User: What surface does this nanobody cover on its target, a LysR substrate-binding domain-containing protein from Pseudomonadota?

Target: MPRVSNHANVRNVGARHRLQLTDLEEVTCAAPTCLERFGTPQNIDALKGHQMIWFRSTATGSILPLEFVQNGILRTVSLPTPITVSGADTLAHCARLGLGIIQKPRYSAAEDLAAGRLIELLSDTPPAPSPVSIFYPRDRYLSPRVRVFIDWAVKAFSHQ

Starting nanobody: EVQLVESGGGLVQPGGSLRLSCAASGRISSVFVSGWYRQAPGKGRELVAGITSSGDITGYADSVKGRFTISRDNAKNTLYLQMNSLRPEDTAVYYCAFLELIGSRFGYGALLYWGQGTLVTVSS

Predicted complex (target, then binder):
């Protein structure tokens, strides 16, 4: 890609063109039908006997455990799964069907939480916030025109 | 490559209205932030309006508050800008932008999309 960057060393390490956008709050949740079947856990230890929906990273192939921060200490929990998914929409859909516990960004669960399709669990031991980085299309420089939008987005999430 | 396509621009008299639309040329599965910015002739770029995917957070430039309304149709994955009470100073090329969330909680990325713009001219 000629003229993608005037900075050859920067181009060789595309990951260094990442811009930190925000840290997303995550929630642990499940559908009412899941909780009717397995009970409503009141703490992390009460997850014994529950199931989760495994999310497989398409980038690494790794399966993500449930994650909780308790008294400043990160704790991970792996539970049995009836299904493994690799898409955020599919993860949410399977959770709404009552198939298991999931963790996802709060903003993406907001409608389901408000409507009662998903119930927040273990809110006193949430997952650690998840960082989000912006990647430029075709690993090119960020257009000054779009910078005003990025700046607004960063500000909008600073009070989430 | 997926690109955003703006539509609805045109020539309108002062006091008139236009509705801009922005849609992707292909699939974008998880837009979490979208917005409109504009550039008037001889001037810098200005954010016009922004909206989160939940709709809970909206923002407007002071110059357009009360006259413009941003909205999103999540089913059609389409962003709108309703522009009322248009003034000559609203004359500009209007651009939309989306941020798509990809990945997982151990490594989220945001893919940035923007369009080529649609011209709005407000003049008698």
């Amino acid at each position: 890609m000629p003229r993608v960057s005037n900075h050859a060393n920067v181009r060789n390490v595309g990951a260094r063109h990442r811009l930190q956008l925000t840290d997303l709050e995550e929630v642990t949740c499940a559908a009412p039908t899941c909780l009717e079947r397995f009970g409503t856990p009141q703490n992390i230890d009460a997850l014994k006997g529950h199931q989760m929906i495994w999310f497989r990273s398409t980038a690494t192939g790794s399966i993500l455990p449930l994650e909780f921060v308790q008294n400043g200490i990160l704790r991970t929990v792996s539970l049995p799964t009836p299904i493994t998914v690799s898409g955020a929409d599919t993860l949410a859909h399977c959770a709404r069907l009552g198939l298991g516990i999931i963790q996802k960004p709060r903003y993406s669960a907001a409608e389901d939480l408000a409507a009662g399709r998903l119930i927040e669990l273990l809110s006193d031991t949430p997952p650690a916030p998840s960082p989000v980085s912006i990647f430029y299309p075709r690993d090119r420089y960020l257009s000054p025109r779009v910078r005003v939008f990025i700046d607004w987005a960063v500000k909008a999430f600073s009070h989430q | 490559e997926v690109q955003l396509v703006e539509s609805g621009g045109g020539l309108v008299q002062p006091g008139g209205s236009l509705r801009l639309s922005c849609a992707a040329s292909g699939r974008i599965s998880s837009v979490f932030v979208s917005g409109w910015y504009r550039q008037a002739p001889g001037k810098g770029r200005e954010l016009v309006a922004g909206i989160t995917s939940s709709g809970d957070i909206t923002g407007y430039a002071d110059s357009v508050k009360g006259r413009f309304t941003i909205s999103r149709d999540n089913a059609k994955n389409t962003l709108y800008l309703q522009m009322n009470s248009l003034r000559p100073e609203d004359t500009a090329v209007y651009y939309c932008a989306f941020l798509e969330l990809i990945g997982s909680r151990f490594g989220y990325g945001a893919l940035l999309y923007w369009g080529q713009g649609t011209l709005v001219t407000v003049s008698s």

Reply: It covers a largely hydrophobic helix around target F149 and a neighbouring strand, where CDR3 pairs with the backbone of target S133. All structures here, and all gains, losses and unchanged outcomes, are computed rather than measured. Residues belong to the binder unless I assign them to the target.

User: What does V33A+F106R+G109Y do?

Reply: Predicted binding is improved, making this candidate the running best. R106 trades packing on target L64 for a salt bridge with target E67, and Y109 reaches target V10 and F135. These gains may offset the helix packing lost with the smaller A33, though their contributions cannot be separated.

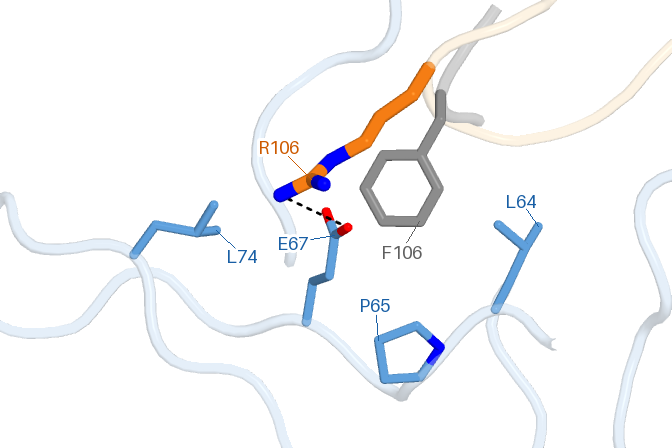
F106R near target L64 and E67, with the old side chain gray, the new orange and target residues blue. Each close-up shows one of several predicted models, with close polar atoms joined by dashes; some don't hold up in repeat predictions, and the text doesn't count them.

User: And S104L+R105F?

Reply: Predicted affinity falls. Phenylalanine lies against target L64 but cannot reproduce arginine's salt bridge to target E67 or hydrogen bonds to target P65 and Q103. L104 only grazes target F55, where serine fits closely.

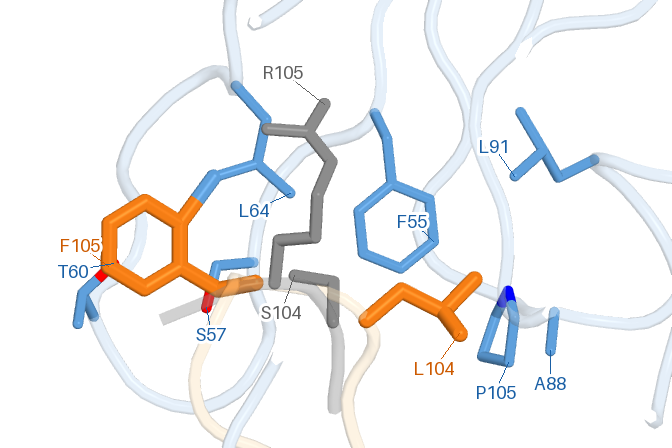
S104L+R105F with target F55 and L64.

User: What about S104Y+R105V at the same positions?

Reply: It underperforms the running best in silico. Y104 finds no lasting partner, and V105 gives up the same polar network, suggesting that this patch suits a long, positive side chain.

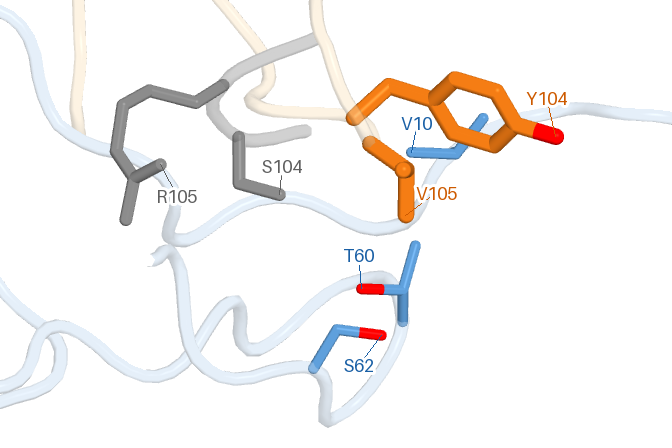
S104Y+R105V near target T60 and S62, with the old binder overlaid on the new pose.

User: How does D56S+A110L fare?

Reply: The modelled interaction gets stronger, and both substitutions carry forward. In CDR2, S56 hydrogen-bonds to target Q160, whereas aspartate has no stable partner. L110 keeps the backbone pairing with target S133 and adds hydrophobic contact with target L21 and V132. Either substitution could be responsible.

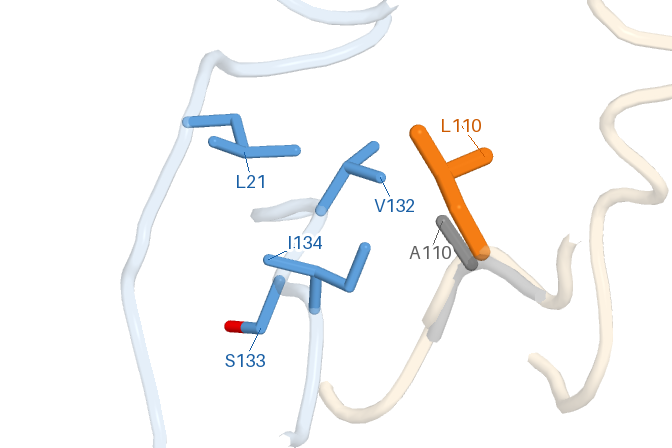
A110L with target L21, V132 and S133.

User: What happens with I57F+G103S+Y113H?

Reply: Predicted affinity falls sharply. F57 lacks isoleucine's contact with target Q160, while position 113 stays uninvolved. S103 takes over target F55 from S104, and R105 loses its hydrogen bond to target P65, so replacing the flexible glycine may distort CDR3.

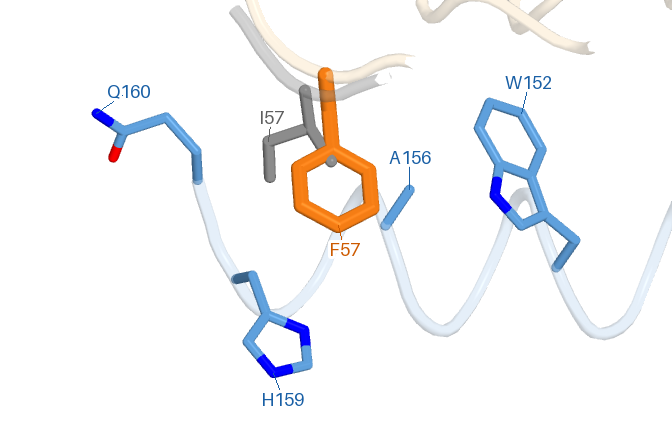
I57F with target A156, H159 and Q160.

User: And F32I+S104G?

Reply: Predicted binding is reduced. In CDR1, F32 spans target Y107, A153 and F157, while isoleucine reaches only the last. G104 lets go of target F55 and L64. Both smaller residues plausibly leave surface uncovered.

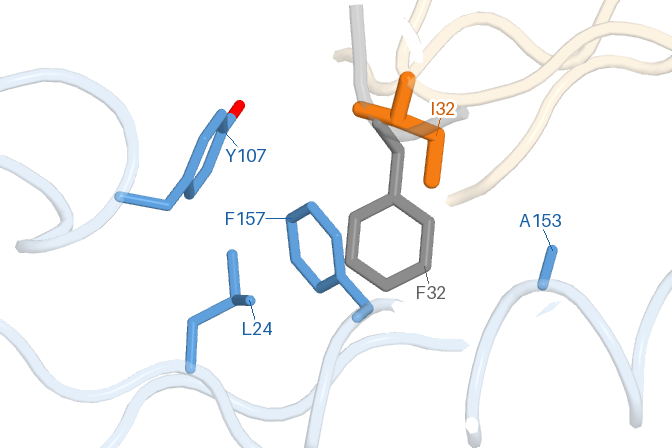
F32I with target Y107, A153 and F157.

User: What comes of S56V+Y108S+Y109F?

Reply: The modelled interaction gets much weaker. S108 preserves strand pairing but loses tyrosine's hydrogen bond to target E26 and its packing against target L24, P105, S130 and V132. V56 drops the hydrogen bond to target Q160. F109 still meets target F135, making it a less likely cause.

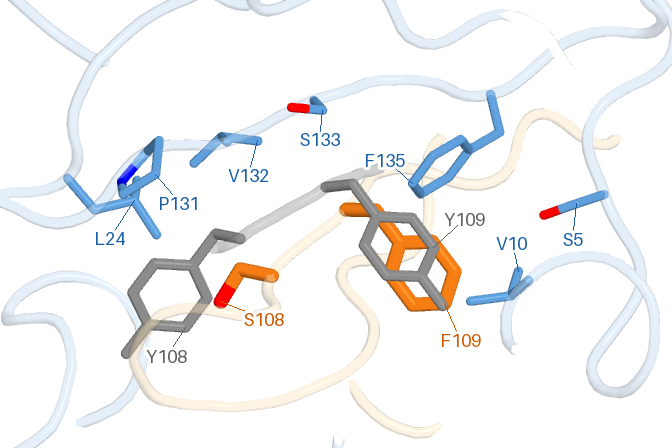
Y108S+Y109F with target L24, V132 and F135.

User: How about S34N+T52Y+L101I?

Reply: This candidate is far less likely to bind, by the model. L101 nestles among target L24, Y107 and V132, where the differently branched isoleucine hardly engages. The larger Y52 gains target Y107 and F157, and position 34 remains marginal. The pose also shifts, obscuring the cause.

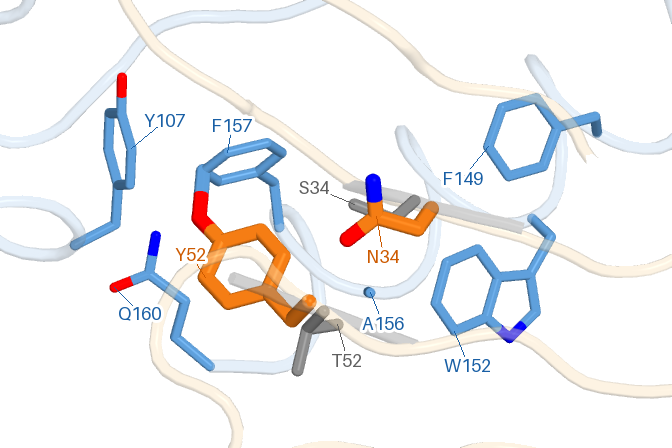
S34N+T52Y with target Y107, F149 and F157.

User: What does S30N+Y109G do?

Reply: Predicted affinity falls. N30 retains serine's hydrogen bond to target Y107 and adds contact with target A88. Glycine removes the ring resting on target F135, which seems the likelier cost.

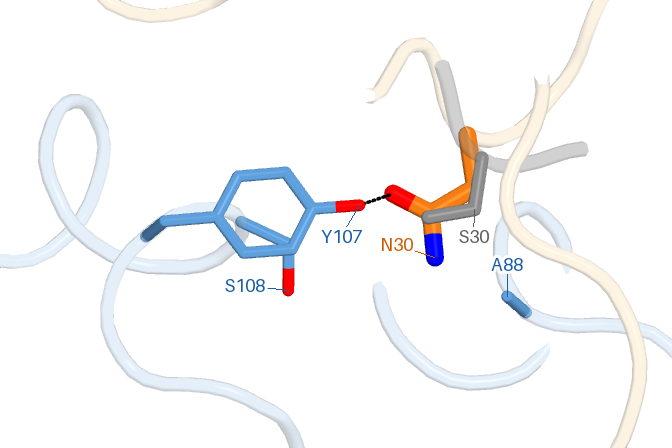
S30N with target A88 and Y107.

User: And S54N+L101T?

Reply: It underperforms in silico. N54 loses serine's hydrogen bond to target Q160, and the pose moves. T101 hydrogen-bonds to target Y107 but forfeits leucine's packing, perhaps a poor exchange in a hydrophobic pocket.

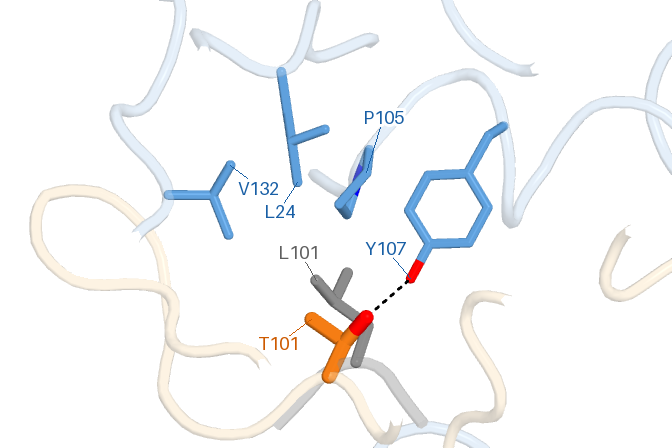
L101T with target L24, Y107 and V132.

User: What about I51K+I57L in CDR2?

Reply: The modelled interaction gets weaker. L57 keeps target A156 but loses target H159 and Q160, suggesting that isoleucine's shape better fits this helix end. Position 51 merely brushes target W152 either way.

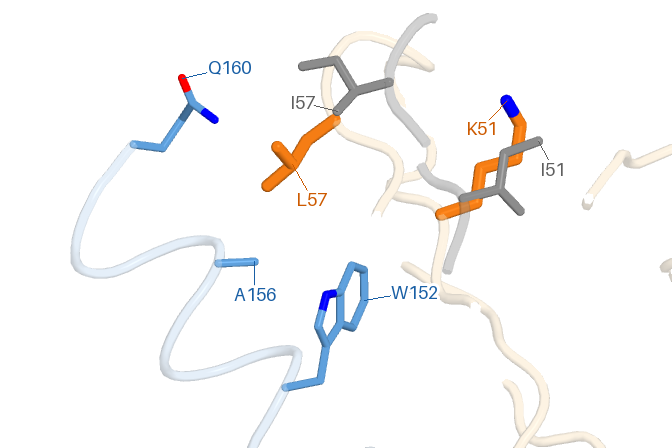
I51K+I57L near target W152, A156 and Q160, with the old binder overlaid on the new pose.

User: How does S53G+L111R fare?

Reply: It outperforms in silico and becomes the running best. The local contacts do not explain why: G53 has less contact with target Y107 than serine, and neither residue at 111 steadily engages the target. Elsewhere, framework N74 gains a hydrogen bond to target E111, and the R105 backbone gains one to target S130, so the benefit may be indirect.

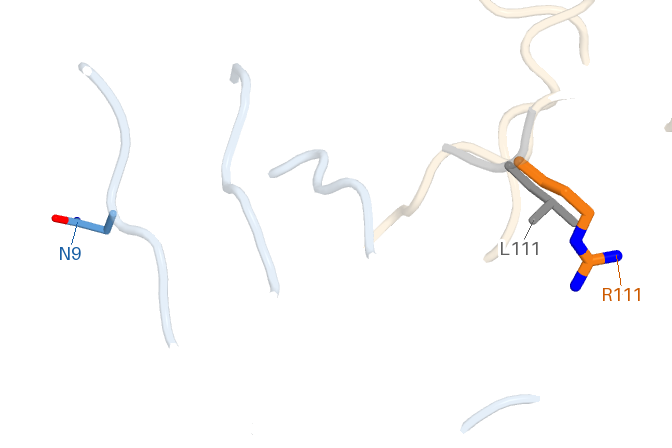
L111R with target N9.

User: And G53I+Y108T?

Reply: Predicted binding is greatly reduced. T108 holds target V132 and S133 but loses tyrosine's contacts with target E26, P105, S130 and P131. I53 settles against target Y107 and F157, possibly displacing CDR1, whose S30, V31 and F32 all release target Y107.

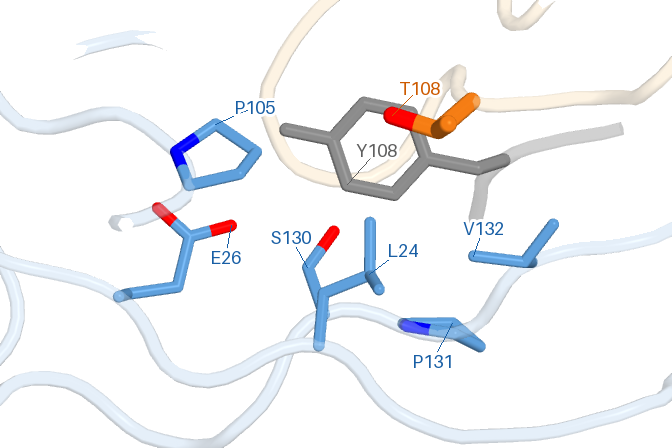
Y108T with target E26, P105 and V132.

User: What happens with S56E+Y108F+L110I?

Reply: By the model, this candidate is less likely to bind. F108 preserves ring packing but lacks the hydroxyl that bonds to target E26. E56 loses the hydrogen bond to target Q160, and I110 exchanges target L21 for target I134. The missing polar bonds may matter, though neither is tested alone.

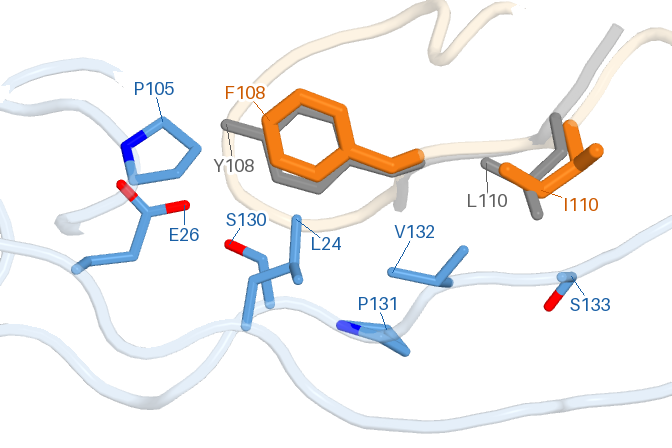
Y108F+L110I with target E26, P105 and V132.

User: What about R27H+L101Y+G103E?

Reply: Predicted affinity falls steeply. H27 loses arginine's salt bridge to target D89. Y101 only skims target Y107, perhaps being too bulky for leucine's pocket. E103 gains packing on target F55, while CDR1 loses its hold on target Y107.

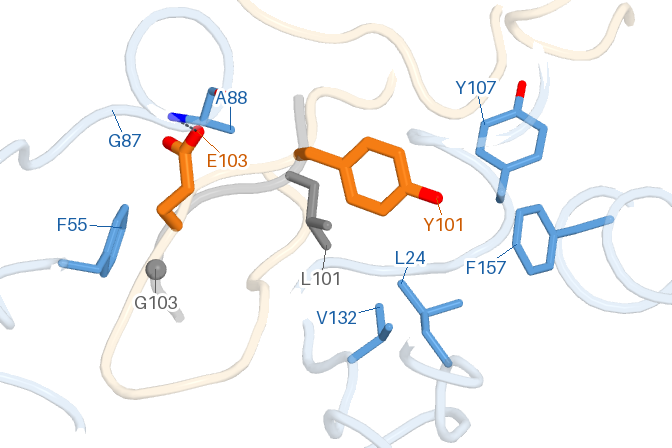
L101Y+G103E with target L24, F55 and Y107.

User: Which design comes out best overall?

Reply: The one carrying V33A+S53G+D56S+F106R+G109Y+A110L+L111R. Its predicted binding is greatly improved over the start, and its interface is modelled with confidence.

Final sequence: EVQLVESGGGLVQPGGSLRLSCAASGRISSVFASGWYRQAPGKGRELVAGITGSGSITGYADSVKGRFTISRDNAKNTLYLQMNSLRPEDTAVYYCAFLELIGSRRGYYLRLYWGQGTLVTVSS

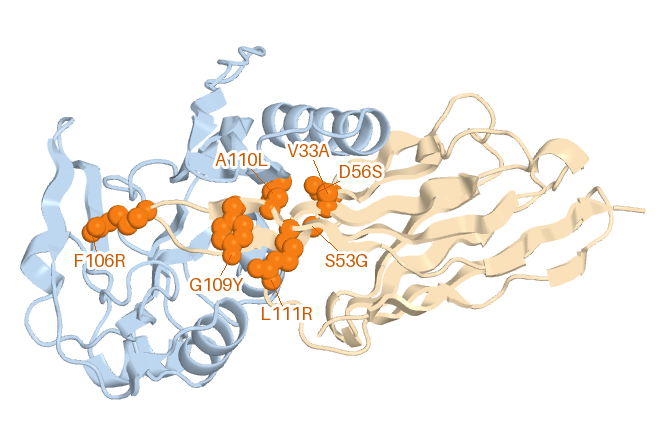
The final complex, with the target pale blue, the binder pale orange and side chains differing from the start as orange spheres.

User: What does this target want from a binder?

Reply: The predictions favor closely fitted hydrophobic side chains: aromatic F32 against target Y107 and F157, leucines at 101 and 110 beside target V132, and a ring at 109 on target F135. Y37, L47, L99 and L112 cover target F149. Tyrosine at 108 supplies both packing and a hydroxyl for target E26.

Around that core, they favor arginines at 27, 105 and 106 facing the acidic target D89 and E67, a small polar S56 for target Q160, and isoleucine at 57.

Since substitutions come in groups, these preferences are inferences. The predictions argue against shrinking 32, 108 or 109, making 105 hydrophobic, enlarging G103, or replacing L101 with something bulkier, polar or differently branched.